# Minibinder variants against a GIY-YIG nuclease family protein

The target was a GIY-YIG nuclease family protein from Actinomycetes.

Target sequence: MDNETYLALSRICGHHLLRPCPGPYEIDPEEMPTASAAVYIAADERNQVCYVGSVCRPKDPEGLASHVREYLKAVQKTARWRYLYVLPLRSNTAEAEVRGIAGEVSGWLLPYDRERWSDSD

Starting minibinder: MTPVIITIVYRGRDGEHVVRVRVDSDVMTVRVGDAIVDVYVADNVFLVKIRRSDGVTINLRIDREGNRARVTVDANDPYVRIERVRVREV

Folding the sequences together gives this model.
């Protein structure tokens, strides 16, 4: 995913966005931006988006890192995710809002039928 | 950002529609007829969602390349056809 697309998608977060974190990040808890809430965009080894999800752990300042650690423990050597793009959200963002933002981002990124055409000026 | 006018002509099950939006901010939500249009912008990328009152949604990704625009379209109704997309500076 290019930087312009990441930034355009970050606008969906509105005032809930802590800050832009252009990526990608390697999928490693130690590499994660500090955030208790986030929308994350998982990409495979070919940098193709394969999942959009969220984390909302208001009592854990490192909620995103914790979530990534749990993912890696659960999948071990069968992990498909290689990279994450991160939209860190303010810790006071309601869980329903976090999930709504993730759904909106997913609607833009995950596979859909594409009709492409160009209009010349 | 430099303001632009985006014109989208599409055909739905109920005929032809024209959506014209002046975009002068990185985030906008405007009403056009009975539809709500969300716009998200970074540099040359415009994400435009047309939300019709009947529940049909049309997502357009517009990549501006000089005088030309490359458009990718997805809608939750297979009968939606985009006929024209134009981006003009104000």
């Amino acid at each position: 995913m290019d930087n312009e697309t990441y930034l355009a998608l970050s606008r969906i977060c509105g005032h809930h966005l802590l800050r832009p974190c252009p990526g990608p990040y390697e999928i490693d808890p130690e590499e994660m931006p500090t955030a208790s809430a986030a929308v994350y965009i998982a990409a495979d080894e070919r940098n193709q988006v394969c999942y959009v999800g969220s984390v909302c752990r208001p009592k854990d300042p490192e909620g995103l890192a914790s979530h990534v650690r749990e993912y890696l423990k659960a999948v071990q050597k069968t992990a498909r995710w290689r990279y994450l793009y991160v939209l860190p959200l303010r810790s006071n963002t309601a869980e329903a809002e976090v999930r709504g933002i993730a759904g909106e981002v997913s609607g833009w990124l995950l596979p859909y039928d594409r009709e492409r055409w160009s209009d010349s000026d | 950002m430099t303001p632009v006018i985006i014109t989208i002509v599409y055909r739905g099950r109920d005929g032809e529609h024209v959506v014209r939006v002046r975009v002068d901010s990185d985030v906008m939500t405007v009403r056009v007829g009975d539809a709500i249009v969300d716009v998200y912008v970074a540099d040359n990328v415009f994400l435009v969602k047309i939300r019709r009152s009947d529940g049909v949604t049309i997502n357009l990704r517009i990549d501006r390349e000089g005088n030309r625009a490359r458009v990718t379209v997805d809608a939750n109704d297979p009968y939606v056809r985009i006929e024209r997309v134009r981006v003009r500076e104000v």

All structures and outcomes described here were computed, and none was measured.

## Design 1: Y40V

Y40V was modeled and appeared to impair binding severely. Binder Y40 had rested against target R11 and I12, whereas the valine variant could not be placed reliably. Valine was probably too short to cover this patch, and Y40 was retained.

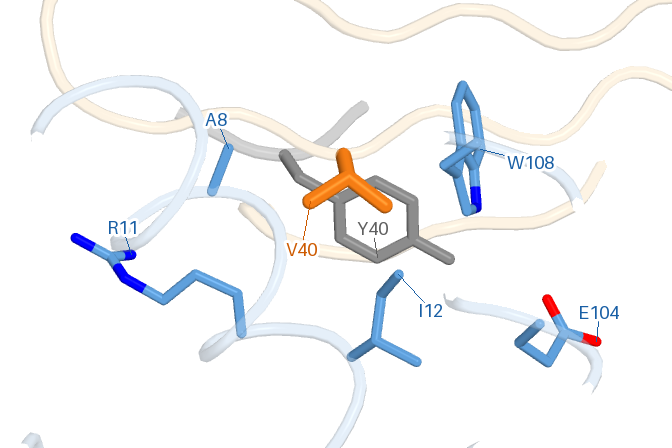
Y40V near target R11, I12 and W108, with the old side chain gray, the new one orange and target residues blue. These views use one predicted model apiece and draw its polar contacts as dashes; a bond that most other predictions lack is treated as absent in the text.

## Design 2: T72D

According to the structural model, T72D greatly decreased binding. Binder T72 had contacted target Y112, and no dependable complex emerged with aspartate. A charge that is costly to bury, or aspartate's poor fit to β-strands, may have been responsible. T72 was retained.

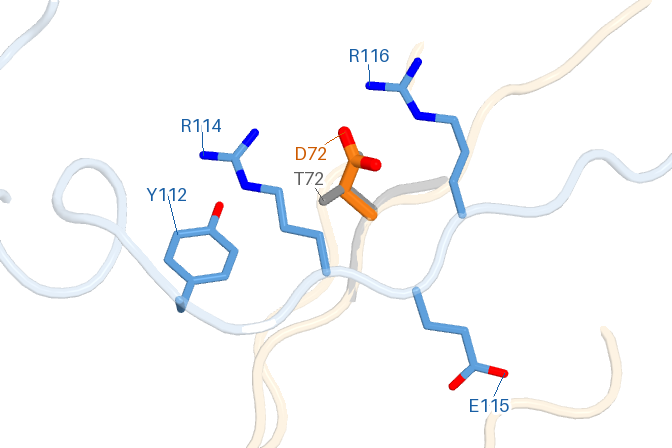
T72D laid onto the earlier pose, near target Y112, R114, E115 and R116.

## Design 3: D43Y

In terms of predicted binding, D43Y was an improvement over the starting design. Binder D43, in a loop, had held its negative charge close to target E4. Tyrosine kept contact with E4, presumably without that repulsion, and also reached target L7. The mutation was carried forward.

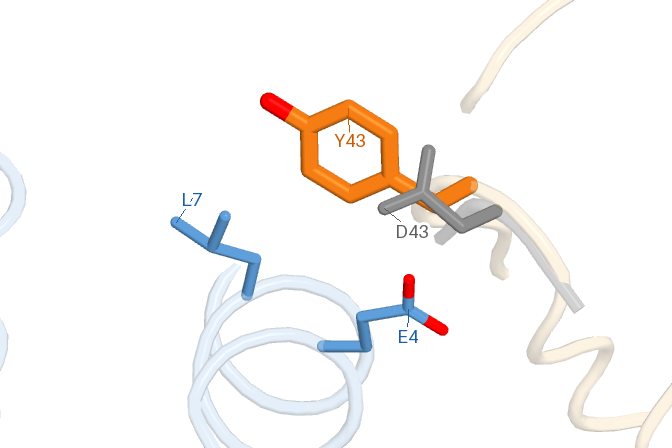
D43Y beside target E4 and L7.

## Design 4: A42Q

When modeled, A42Q appeared to weaken binding sharply. Binder A42 had sat against L7 and A8 on a target helix, where there was probably no room for a long, polar side chain. The variant had no reliable placement and was dropped.

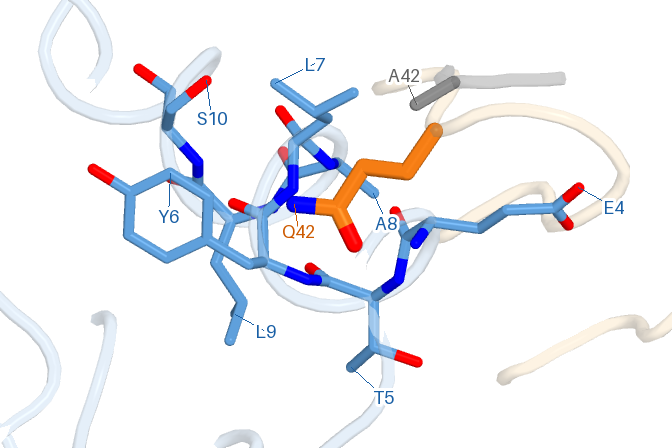
A42Q laid onto the earlier pose, near target L7, A8 and their neighbors.

## Design 5: D26E

According to the model, D26E left binding essentially unaffected. Binder D26 had formed a salt bridge with target R11. With glutamate the binder shifted and the bridge was lost, although contact with R11 persisted, suggesting that the bridge contributed little. D26 was retained.

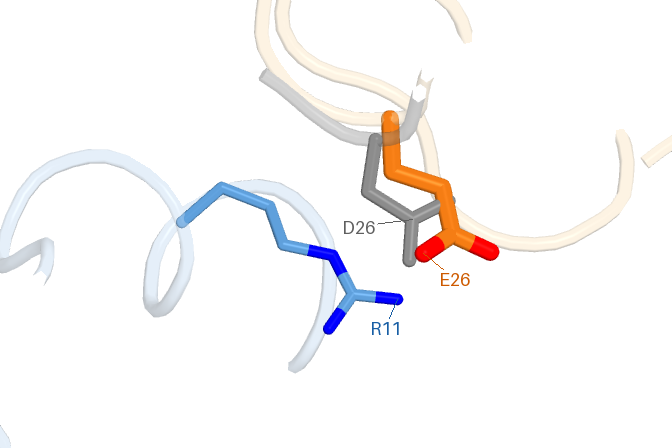
D26E beside target R11.

## Design 6: R61L

For predicted binding, R61L was a large improvement over the best design so far. Binder R61 had lain against target T5 and hydrogen-bonded to it, whereas leucine only grazed target T5 and W108. The binder shifted, however, so that its V45 met target T5, its K49 met target W108, and its N59 hydrogen-bonded to the backbone of target G107. The smaller, nonpolar residue probably helped by letting its neighbors settle onto the target. R61L was carried forward.

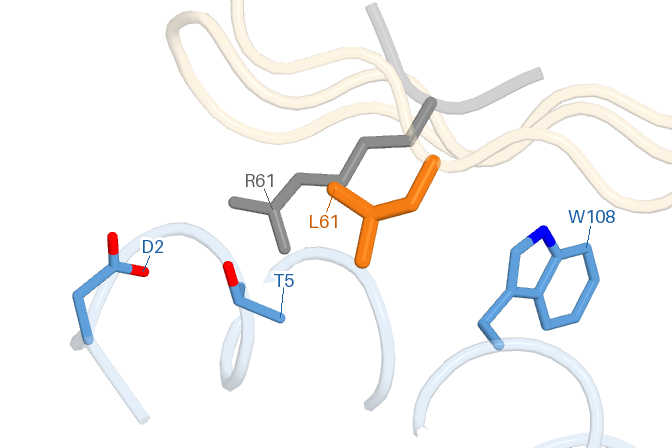
R61L near target D2, T5 and W108.

## Design 7: V45Q

Modeling of V45Q indicated severely impaired binding. Binder V45 had nestled among target E4, T5 and A8, and glutamine gave no trustworthy complex. A longer, polar side chain likely fitted poorly so close to the helix. V45 was retained.

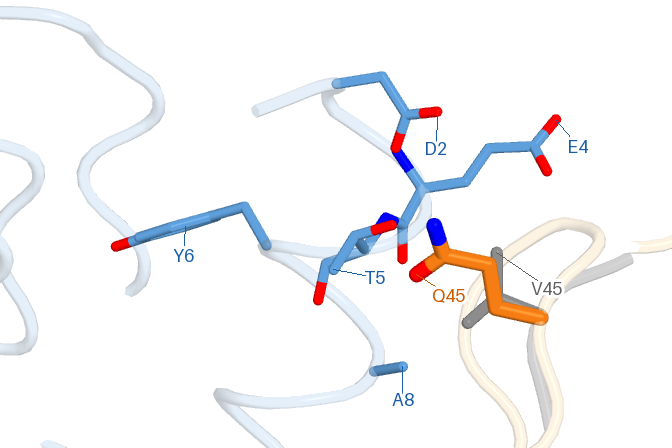
V45Q laid onto the earlier pose, near target E4, T5 and A8.

## Design 8: V41L

In the structural model, V41L greatly decreased binding. Both valine and leucine made a backbone hydrogen bond to target R11. Elsewhere, binder N44 lost its backbone hydrogen bond to target E4, but binder D63 also escaped the like charge of E4, and binder L61 gained packing against target W108. These mixed changes did not explain so large a loss. V41 was retained.

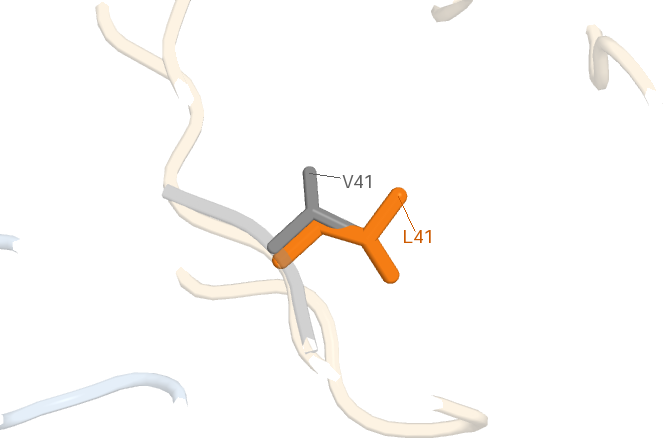
V41L, with no target residue close enough to be drawn.

## Design 9: L61Y

In predicted binding, L61Y was a large step backward from the best design so far. Where leucine had brushed target T5 and W108, tyrosine pressed against T5 and hydrogen-bonded to it, as arginine had. Target E4 lost its backbone hydrogen bond with binder N44 and its proximity to binder D63, suggesting that the ring propped this region apart. L61 was retained.

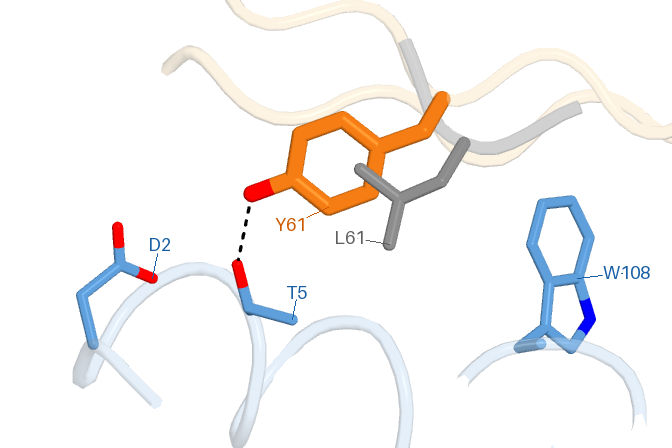
L61Y near target D2, T5 and W108.

## Design 10: D63R

D63R was modeled and appeared to enhance binding. Binder D63 had faced the negative charges of target D2 and E4. Arginine instead formed a salt bridge with D2 and a hydrogen bond to target T5, plausibly turning repulsion into attraction. D63R was carried forward with D43Y and R61L.

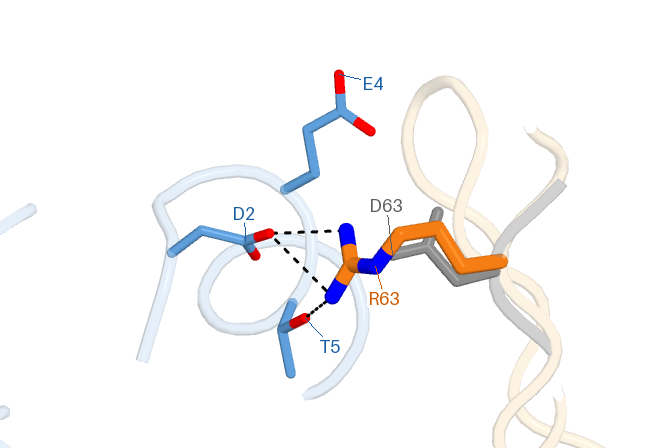
D63R near target D2, E4 and T5.

## Design 11: V45Q

According to the model, V45Q greatly decreased binding in the design carrying R63. Valine's contacts with target E4, T5 and A8 again gave way to an uncertain placement, so the new salt bridge apparently could not compensate. The mutation was dropped.

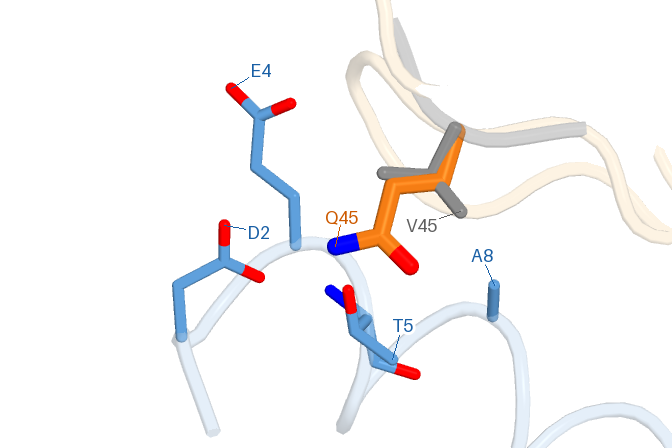
V45Q laid onto the earlier pose, near target D2, E4, T5 and A8.

## Design 12: D26E

In terms of predicted binding, D26E was neither a gain nor a loss relative to the best design so far. Glutamate again touched target R11 without aspartate's salt bridge, supporting the inference that this bridge was dispensable. D26 was retained.

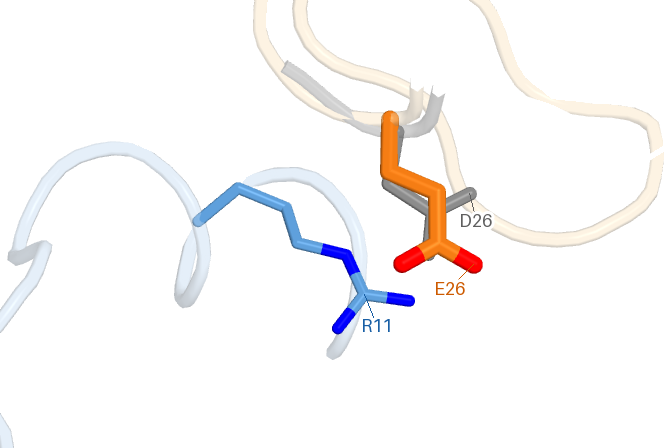
D26E next to target R11.

## Design 13: V73Y

When modeled, V73Y appeared to leave binding about the same. Binder V73 had made no consistent target contact, and tyrosine only skimmed target L110. Binder N59 lost its hydrogen bond to the backbone of target G107, at little apparent net cost. V73 was retained.

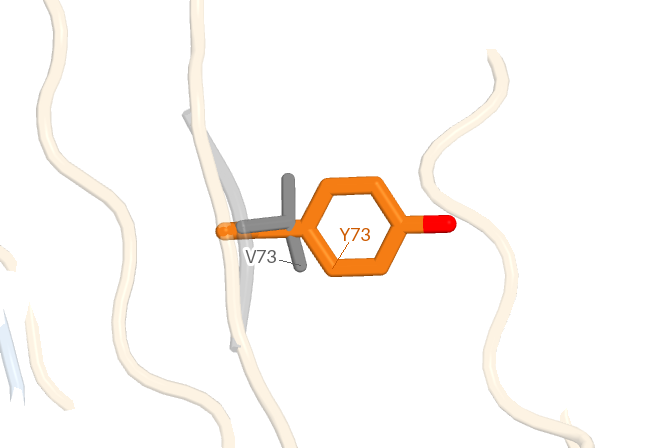
V73Y, with no target residue near enough to be shown.

## Design 14: L61Y

According to the structural model, L61Y sharply decreased binding in the design carrying R63. Tyrosine again replaced leucine's light touch with packing and a hydrogen bond at target T5. Meanwhile, binder Y40 parted from target W108, binder V45 parted from T5, and binder N44 lost its backbone hydrogen bond to target E4. The local gain seemed to come at the expense of the surrounding fit, and L61 was retained.

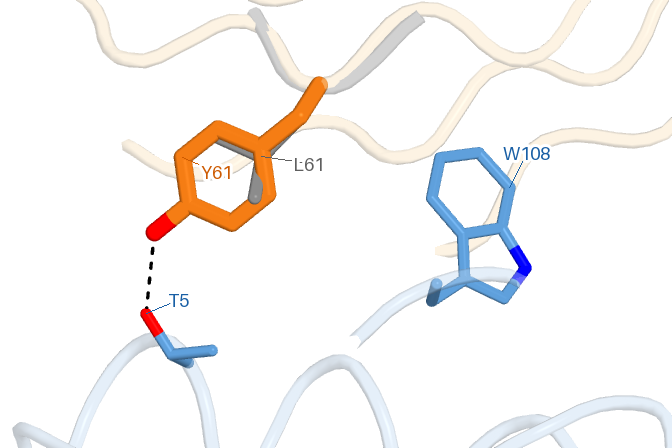
L61Y near target T5 and W108, with the old binder laid onto the new pose.

## Design 15: V48W

For predicted binding, V48W was neither an advance nor a setback. Both residues made a backbone hydrogen bond to target W108, and the larger side chain added no contact, which probably explained the tolerance. V48 was retained.

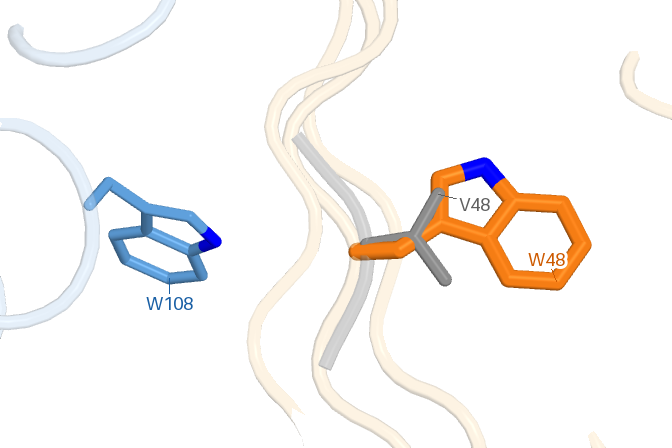
V48W beside target W108.

## Design 16: Y43G

Y43G was modeled and appeared to leave binding largely unaffected. Binder Y43 had lain against target E4 and L7, whereas glycine scarcely reached E4, which binder A42 now contacted. The earlier benefit of D43Y therefore probably came more from removing the negative charge than from adding a ring. Y43 was retained.

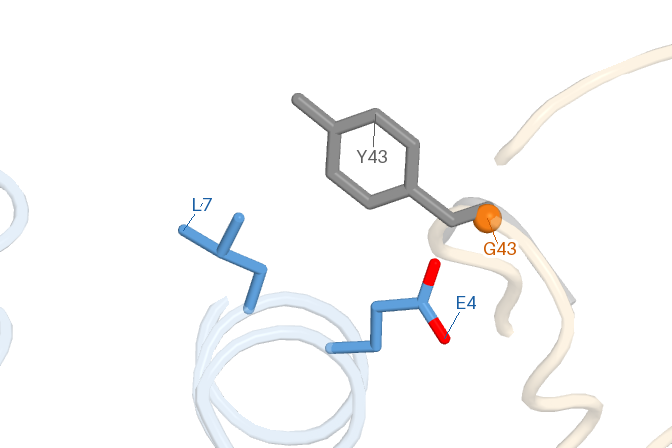
Y43G beside target E4 and L7.

## Design 17: V45L

According to the model, V45L greatly decreased binding. Leucine kept valine's contacts with target E4 and T5 but lost A8. Binder L47 and N59 also lost their packing against target L9 and G107, respectively, and binder V48 lost its backbone hydrogen bond to target W108. Because both leucine and glutamine fared poorly, size or shape probably mattered here beyond polarity alone. V45 was retained.

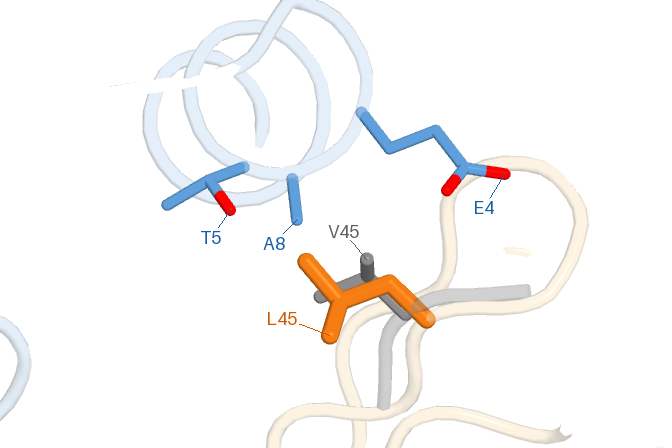
V45L near target E4, T5 and A8.

## The combination of D43Y, R61L and D63R

The best design overall carried D43Y, R61L and D63R. It was predicted to bind far better than the starting design, and its interface was modeled with confidence.

Final minibinder: MTPVIITIVYRGRDGEHVVRVRVDSDVMTVRVGDAIVDVYVAYNVFLVKIRRSDGVTINLLIRREGNRARVTVDANDPYVRIERVRVREV

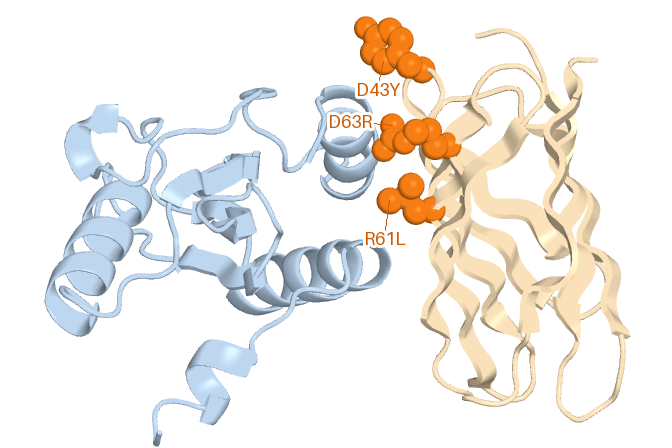
The final complex, with the target pale blue, the binder pale orange and the side chains that differ from the start as orange spheres.

## What the predictions favored

The predictions favored a β-sheet seated closely against the target's helical residues in the stretches E4–I12 and E104–W108. Binder Y40 covered target R11, I12 and W108, binder A42 and V45 flanked target A8, and binder L47, which was not varied, contacted target A8, L9 and W108. Backbone hydrogen bonds from binder V41, N44, V48 and L60 accompanied this packing, as did a salt bridge from binder K49 to target E104.

On the binder, the preferred side chains were a large aromatic at 40, alanine at 42, compact valine at 45 and a modest nonpolar residue at 61. Near the acidic target residues D2 and E4, the predictions favored an uncharged residue at binder position 43 and a positive one at 63. They also favored keeping binder V41 and T72, the latter lying against target L110 in the final complex, although the reasons were less clear. Binder positions 26, 48 and 73 tolerated the mutations tried, without benefit.

The models argued against acidic side chains facing target D2 and E4, and against shrinking binder residue 40 or enlarging 42 or 45. They also disfavored long or bulky residues at binder position 61, even those that hydrogen-bonded to the target.